How does an antibody grip a surface where acidic side chains lie close to aromatic and aliphatic ones? Carboxylates need polar partners when they lose their water, while greasy patches need a close-fitting cover. The target here, a barstar (barnase inhibitor) domain-containing protein, poses both problems to an antibody Fv. All structures and outcomes are computed rather than measured, with shifts in binding read from how a structure prediction model scores each variant's interface.

Target: MTNHVIINGNHIHDISSFYEEINRVFMAEEDWKIGCSLDAFNDLLYGGFGILNKTEQPVLIWTAIEKSKEALGYDATKAYYQQKIDAGPVFNTSFFEHKLTELMEGKGQTYFDIVIEIIAGHPEISLELQP

Starting design: VH: QVQLQQSGPRLVRPSQTLSLTCAISGDSSKTYPVLYSWIRQSPSRGLEWLGRTDLYFSGSNDYAVSVKSRITVNPDTSRNQFTLQLNSVTPEDTALYYCARNLDDLPSPKFYYWGQGTLVTVSS VL: QSALTQPASVSGSPGQSITISCTGTSSDIGRSDYVTWYQQHPDKAPKVLLYYVNERGSGVSSRFSGSKSGNTASLTISGLQAEDQADYHCSSVDSSGNVVFGGGTKLTVL

In silico complex, binder last:
């Protein structure tokens, strides 16, 4: 299917491998890679480059979704927020301290939830989650 | 797509407050830090970052040391906009003012999205 | 005075490679890899070229590359083209979290 873009969740076991899979799938024909950041991922979804530049009405199919939920779940998200806090004033540490607190209180989003929300912010893209 | 639209007066008298507004469309994410900045540009000083705010987490403003005593950046989440207020201006504050969106959960601030720019002249 | 030092101007001929330097201190360029380069054509806002020293922005040609050694970052443009004529700005983050810019470099393509 020329409009199907398959994200293989079996390749995803942490935040780093998530971006490796994204680059493998979306940037295979490019001579550069997107950075490992949510903003870079959001920029990718606008379709100005990579496979989405060549795909009309894309359908993203994310397989092995339960593994990805775990890989990008509570532990990965907690470590991510702590890393930003530890890096100091180059980041908005008050924001990340607040997010870490929300997460630890059971009220926050995981990294997986954030990725899904970013995809949902691009209405031209359809997302299918598969086991 | 994110768009930033600036508004505000283009002439301000010395000792008054410079006030500019930046309205945001096409992006209202609350899921990761989205920092909005004011940056100005003049022939004598080039690009100069003034300060930033998190539109949806207002306790996190940062200001450049050079203007910290005179600047306030105010988010307005209900109107999806933020403002610059720079008090006690002098002719040295004459510049082209930009609002910009920081792209960052990377370690390096990146300004991919810019307003159209507002040339503000401080003159009597 | 800008926080980071760039040459005021650089020139080159089509097809050549040129390098623009950006020198800071151990408190900014020397402290981290938080280095961003911008291209600015007349009457336009700056456009991100490189970030994190050498990561290319969206849609940026591989002709643009970056490096860092000590307190100095460098932007290299290979295969110089007429449309590369523009102002180039470097930026970083200092130890206080402030964004700092270089004074800018005007590139002329002869």
């Amino acid at each position: 299917m020329t409009n199907h873009v398959i994200i293989n969740g079996n390749h995803i076991h942490d935040i780093s491998s998530f971006y490796e899979e994204i680059n493998r799938v979306f940037m295979a024909e490019e001579d550069w890679k997107i950075g490992c950041s949510l903003d870079a991922f959001n920029d990718l979804l606008y379709g100005g480059f990579g496979i989405l530049n060549k795909t009309e009405q894309p359908v993203l199919i994310w397989t092995a979704i339960e593994k990805s939920k775990e890989a990008l779940g509570y532990d990965a998200t907690k470590a991510y927020y702590q890393q930003k806090i530890d890096a100091g004033p180059v980041f908005n540490t008050s924001f990340f301290e607040h997010k870490l607190t929300e997460l630890m209180e059971g009220k926050g989003q995981t990294y997986f939830d954030i990725v899904i929300e970013i995809i949902a912010g691009h209405p031209e893209i359809s997302l299918e989650l598969q086991p | 797509q994110v768009q930033l639209q600036q508004s505000g007066p283009r002439l301000v008298r010395p000792s008054q407050t410079l006030s500019l507004t930046c309205a945001i469309s096409g992006d209202s994410s609350k899921t990761y830090p989205v920092l909005y900045s004011w940056i100005r540009q003049s022939p004598s000083r080039g690009l100069e970052w003034l300060g930033r705010t998190d539109l949806y987490f207002s306790g996190s403003n940062d200001y450049a040391v050079s203007v910290k005593s005179r600047i306030t950046v105010n988010p307005d989440t209900s109107r999806n906009q933020f403002t610059l207020q720079l008090n006690s201006v002098t002719p040295e504050d004459t510049a082209l003012y930009y609002c910009a969106r920081n792209l960052d959960d990377l370690p390096s601030p990146k300004f991919y999205y810019w307003g159209q720019g507002t040339l503000v002249t401080v003159s009597s | 005075q800008s926080a980071l030092t760039q040459p005021a101007s650089v020139s080159g001929s089509p097809g050549q490679s040129i390098t623009i330097s950006c020198t800071g201190t151990s408190s900014d360029i020397g402290r981290s890899d938080y280095v961003t380069w911008y291209q600015q054509h007349p009457d336009k806002a700056p456009k991100v070229l490189l970030y994190y020293v050498n990561e290319r922005g969206s849609g940026v040609s591989s002709r643009f590359s970056g490096s860092k050694s000590g307190n100095t970052a460098s932007l290299t443009i290979s295969g110089l083209q007429a449309e590369d004529q523009a102002d180039y700005h470097c930026s970083s983050v200092d130890s206080s979290g402030n964004v700092v810019f270089g004074g800018g470099t005007k590139l002329t393509v002869l």

Numbering is sequential along each chain. Antibody residues are marked heavy or light, and each design is built on the running best and compared with it.

What happens with light Tyr51→Gln, where a framework tyrosine grazes target Ile34 and Gly35? The design scores about level with the start, which remains the running best. Glutamine still brushes target Gly35, and light Arg56 loses its salt bridge to target Asp31, suggesting that neither the ring nor that bridge contributes much.

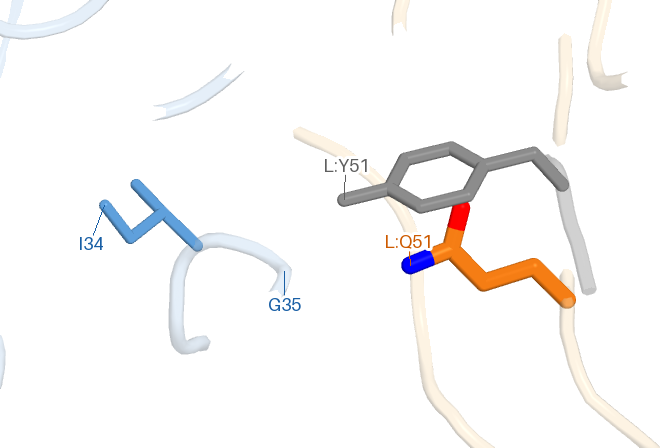
Light Tyr51→Gln beside target Ile34 and Gly35, with the old side chain gray, the new one orange and target residues blue. In every panel, a dashed line is a polar contact in that particular model; the text counts only contacts that most of the models share.

How does heavy Phe57→Leu fare, given that this CDR-H2 ring rests against target Phe95 and His98? It is predicted to bind more weakly. No reliable pose emerges, but leucine plausibly matches two target rings less well than a flat aromatic side chain does.

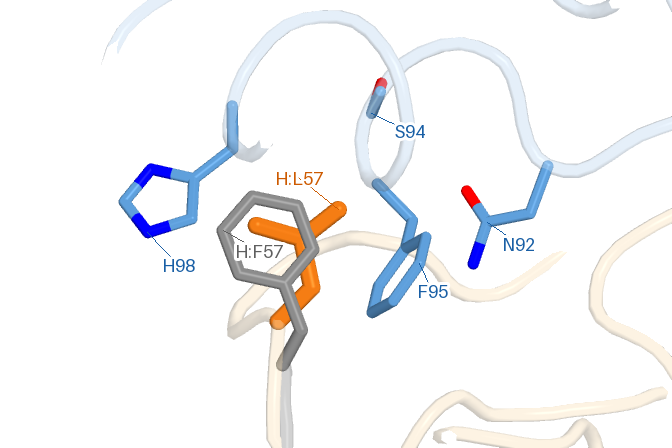
Heavy Phe57→Leu, laid onto the earlier pose, with target Asn92, Ser94, Phe95 and His98.

What of heavy Arg101→His + light Gly97→Phe? The arginine, in CDR-H3, forms a salt bridge with target Asp39, while the glycine, in CDR-L3, skims target Pro89 and Val90. The pair scores below the running best and cannot be placed with confidence. Either a lost charge pair or added bulk could be responsible.

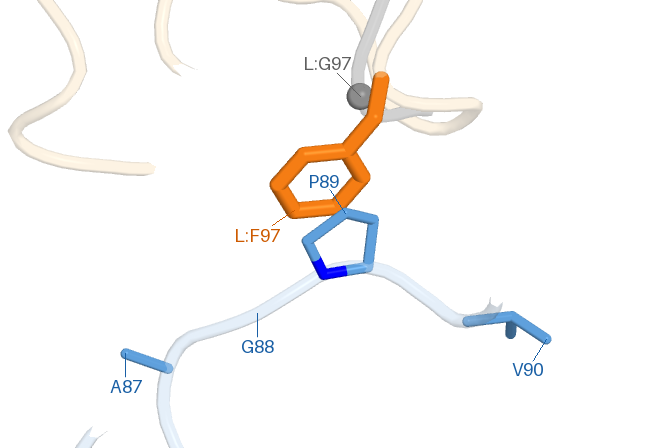
Light Gly97→Phe near target Ala87, Gly88, Pro89 and Val90.

Suppose the changes are heavy Leu103→Ser + light Gly57→Ser, with the leucine lying against target Asp39 and the glycine just reaching target Trp32. What follows? This design is predicted to bind far more tightly and becomes the running best. The heavy serine only grazes target Asp39, and the light serine has no lasting contact. The pose shifts: heavy Asp104 meets target Ser37 and hydrogen-bonds to the backbone of target Leu38, and heavy Asp62 reaches target Asn92, though links to target Tyr80 and Asp31 are lost. Taking a greasy group away from a carboxylate may help, but neither change is tested alone.

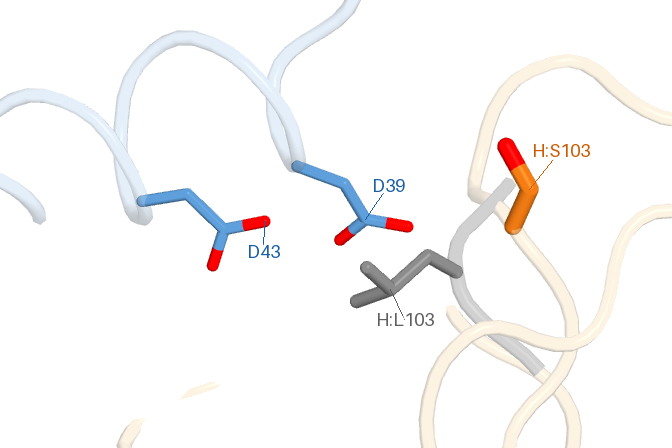
Heavy Leu103→Ser with target Asp39 and Asp43.

What does heavy Arg101→Asn do, putting a neutral amide in place of the salt-bridge partner of target Asp39? It is predicted to impair binding greatly. The pose is uncertain, but this single change suggests that arginine's charge and reach matter, and histidine would also fall short on both.

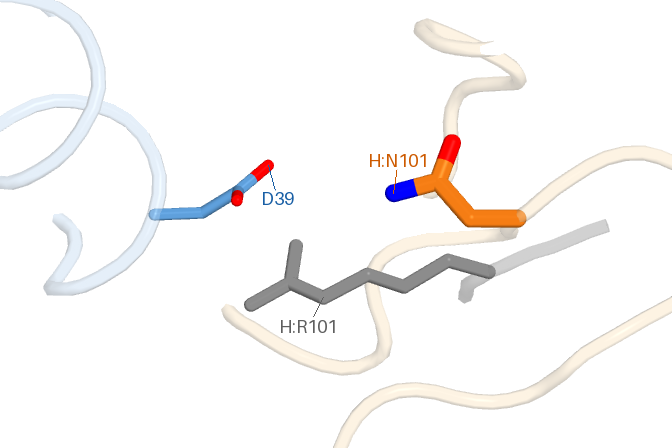
Heavy Arg101→Asn with target Asp39.

In CDR-H1, heavy Tyr32 nestles against target Leu38, Ile114 and Ile118 and hydrogen-bonds to target Asp39. Where does heavy Tyr32→Ile rank? It scores far below the running best, with no trustworthy pose. Isoleucine is hydrophobic, yet it offers neither the ring nor the hydroxyl that this mixed patch may need.

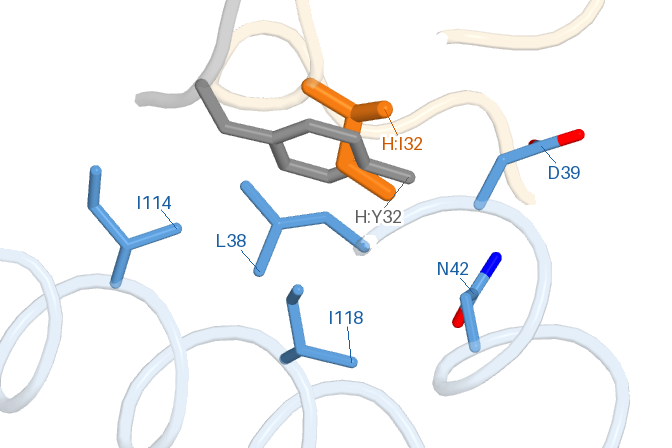
Heavy Tyr32→Ile among target Leu38, Asp39, Asn42, Ile114 and Ile118.

How about heavy Pro33→Glu + light Tyr34→Arg, where the proline sits on target Phe95 and Phe96 and the tyrosine on target Val90? The combination is computed to be highly unfavorable, and its placement is unresolved. Both changes bring charge to nonpolar surfaces, a likely cost that cannot be divided between them.

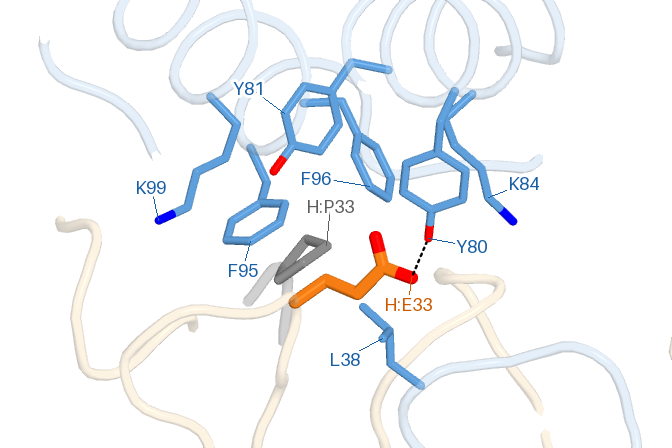
Heavy Pro33→Glu with target Leu38, Tyr80, Tyr81, Lys84, Phe95, Phe96 and Lys99.

And heavy Tyr32→Phe, which keeps the ring but removes the hydroxyl that can bond to target Asp39? It is far inferior by the score. Phenylalanine still touches target Leu38 and Ile118, but the hydrogen bond and the contact with target Ile114 disappear. Gains elsewhere, including a salt bridge from heavy Asp105 to target Lys84, do not compensate. Together with the isoleucine result, this points to the hydroxyl as important.

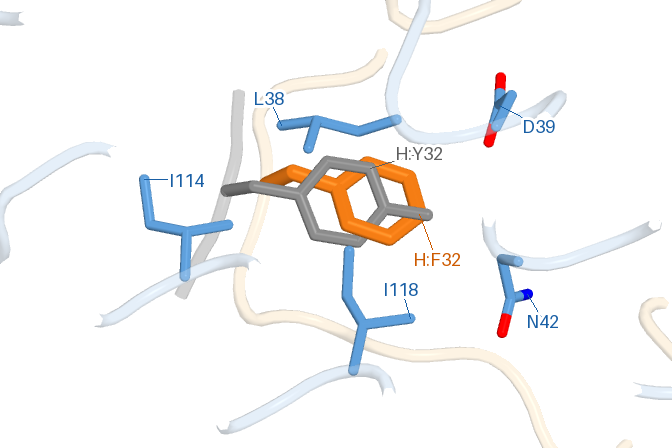
Heavy Tyr32→Phe among target Leu38, Asp39, Asn42, Ile114 and Ile118.

Light Asp94, in CDR-L3, makes glancing contact with target Val90. What comes of light Asp94→Trp? The design is predicted to bind much more weakly. There is no dependable pose to explain why, though the large indole may crowd the loop.

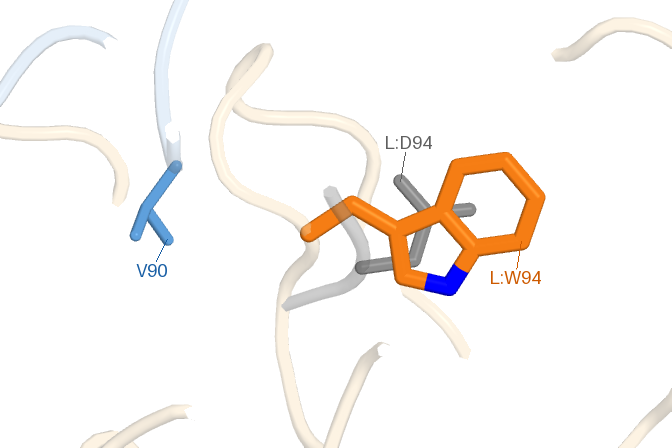
Light Asp94→Trp, laid onto the earlier pose, with target Val90.

What is the effect of heavy Arg52→Phe, at a CDR-H2 position that brushes target Phe91? It is computed to be unfavorable. The new ring finds no steady partner, and in a shifted pose heavy Asp104 leaves target Ser37 and heavy Asp62 leaves target Asn92. Other contacts form, but the arginine may have been supporting a better loop arrangement.

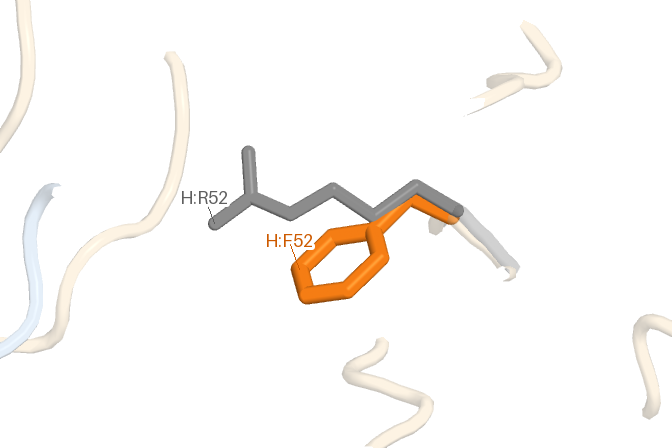
Heavy Arg52→Phe, with the old binder laid onto the new pose and no target residue near enough to draw.

Heavy Asp105 only just touches target Lys84 in the running best. How does heavy Asp105→Gly compare? It scores far lower and yields no convincing pose. So faint a contact does not explain the drop; glycine may make CDR-H3 too flexible.

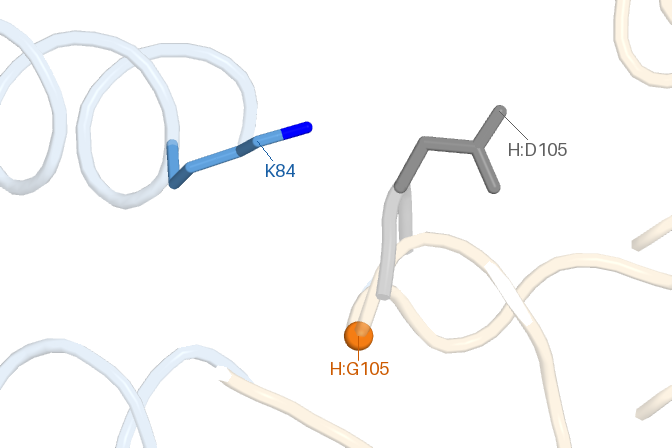
Heavy Asp105→Gly, laid onto the earlier pose, with target Lys84.

What if the arginine moves, through heavy Arg101→Gly + heavy Tyr113→Arg? The old residues supply the salt bridge to target Asp39 and a hydrogen bond to target Asp43, respectively. The pair is predicted to impair binding severely, and its geometry is unclear. A positive charge elsewhere in the loop apparently cannot replace those interactions, although the two losses are not separated.

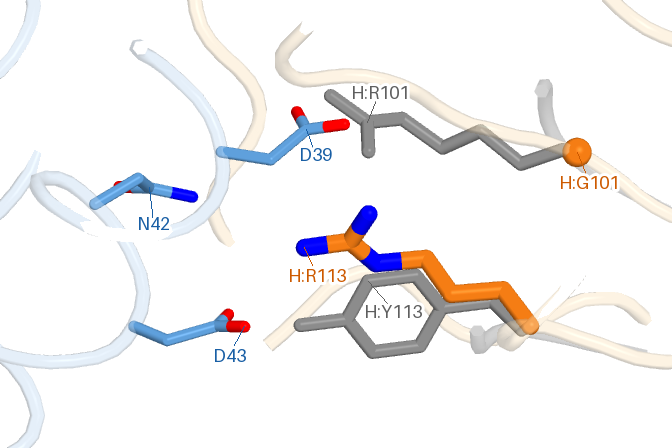
Heavy Arg101→Gly + heavy Tyr113→Arg, laid onto the earlier pose, with target Asp39, Asn42 and Asp43.

Where does heavy Phe57→Tyr + light Val93→His land, with the phenylalanine now against target His98 and the valine against target Val90? It is inferior by the score. Tyrosine contacts target Phe95 and His98, and histidine stays on target Val90. The pose shifts, gaining hydrogen bonds to target Asn92 and Asp39 but losing one to target Ser37, along with packing on target Tyr46. These trades do not clearly explain the result or implicate either change.

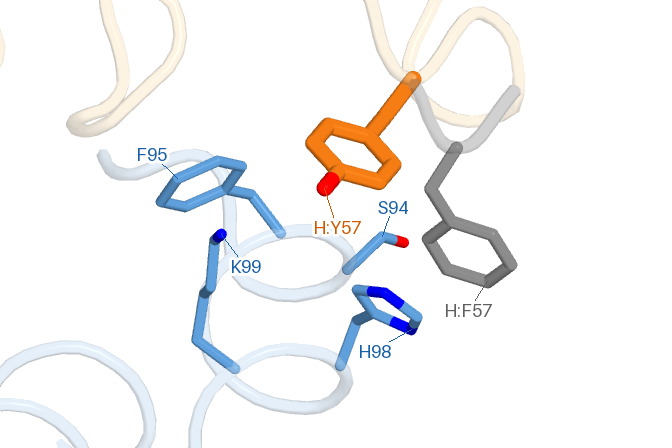
Heavy Phe57→Tyr with target Ser94, Phe95, His98 and Lys99.

Heavy Val34 lies at the fringe of target Asp39 and Phe95. What does heavy Val34→Lys bring? Binding is predicted to be much weaker, and no pose is well supported. Despite the nearby acid, there may be no room for a long, charged side chain here.

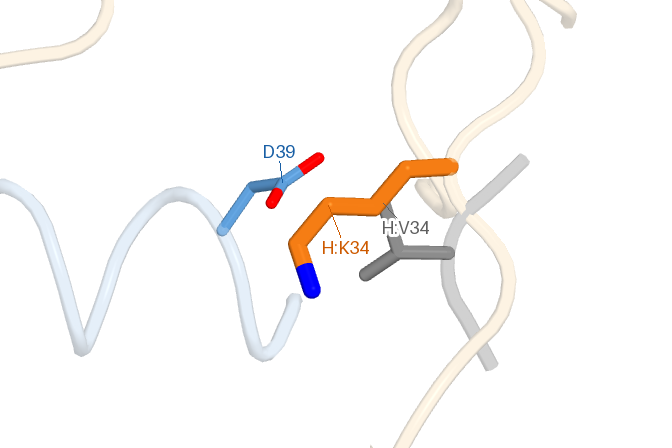
Heavy Val34→Lys with target Asp39.

What about heavy Tyr112→Asn, at a CDR-H3 position with no consistent target contact? The change is predicted to improve binding and joins the running best. Asparagine hydrogen-bonds to target Asp39. As the pose shifts, heavy Asp54 bonds to target Asn92, which heavy Asp62 leaves, and heavy Asp104 moves from target Ser37 to Phe91. A compact hydrogen-bond donor probably fits beside the carboxylate where the larger ring could not.

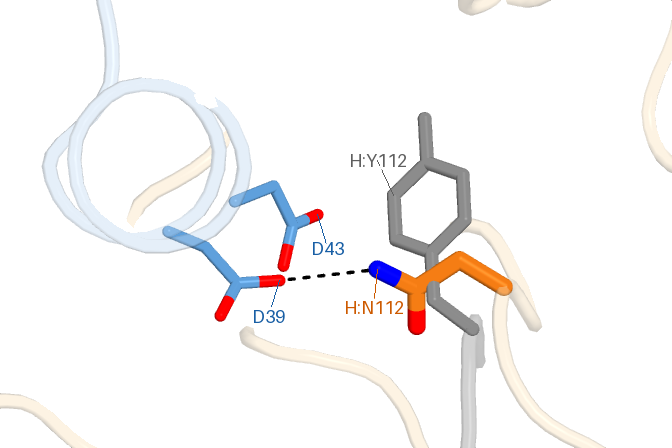
Heavy Tyr112→Asn with target Asp39 and Asp43.

Heavy Leu106 leans on target Ser37. How does heavy Leu106→Thr turn out? It scores above the running best and is carried forward. The threonine's backbone hydrogen-bonds to target Lys84, heavy Ser103 gains a hydrogen bond to target Asp39, and heavy Pro33 reaches target Asn92, while heavy Tyr32 loses touch with target Ile118. Since threonine bonds through its backbone, the benefit may come from loop shape.

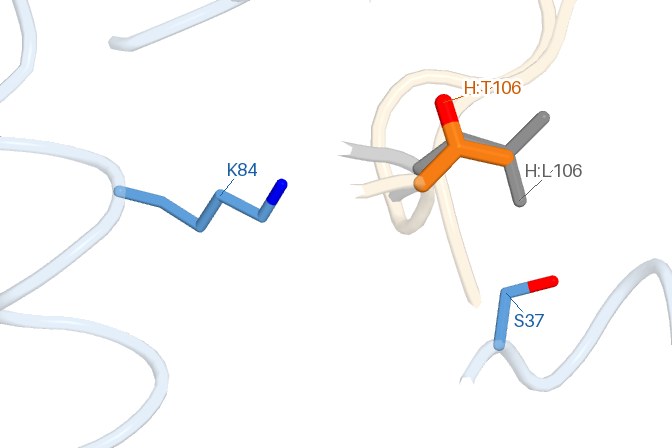
Heavy Leu106→Thr with target Ser37 and Lys84.

This design is the best overall, carrying heavy Leu103→Ser + heavy Leu106→Thr + heavy Tyr112→Asn + light Gly57→Ser. It scores far above the start, and its interface is confidently predicted.

Final design: VH: QVQLQQSGPRLVRPSQTLSLTCAISGDSSKTYPVLYSWIRQSPSRGLEWLGRTDLYFSGSNDYAVSVKSRITVNPDTSRNQFTLQLNSVTPEDTALYYCARNSDDTPSPKFNYWGQGTLVTVSS VL: QSALTQPASVSGSPGQSITISCTGTSSDIGRSDYVTWYQQHPDKAPKVLLYYVNERSSGVSSRFSGSKSGNTASLTISGLQAEDQADYHCSSVDSSGNVVFGGGTKLTVL

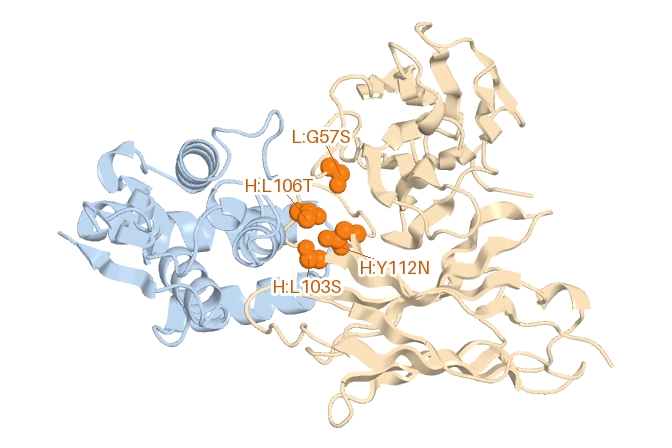
The whole final complex, with the target pale blue, the binder pale orange and side chains that differ from the start as orange spheres.

What, then, does this target want? Above all, the predictions favor well-placed polar partners for target Asp39: the charge of heavy Arg101, the hydroxyl-bearing ring of heavy Tyr32, and small polar side chains nearby. Asparagine at heavy 112 is favorable as a single change, whereas serine at heavy 103 is supported only as part of a pair. Heavy Tyr113 supplies a hydrogen bond to target Asp43. Heavy Asp105 and Thr106 are also favored, with the former bonding to the backbone of target Leu38 and Asp39 in the final model.

On the nonpolar surfaces, the predictions favor keeping heavy Pro33 and Phe57 against the helix bearing target Phe95, and light Tyr34 and Val93 against target Val90. They argue against adding charge at heavy 34 or on these greasy patches, placing large aromatics at glancing contacts such as heavy 52 and light 94, and introducing glycine at heavy 105.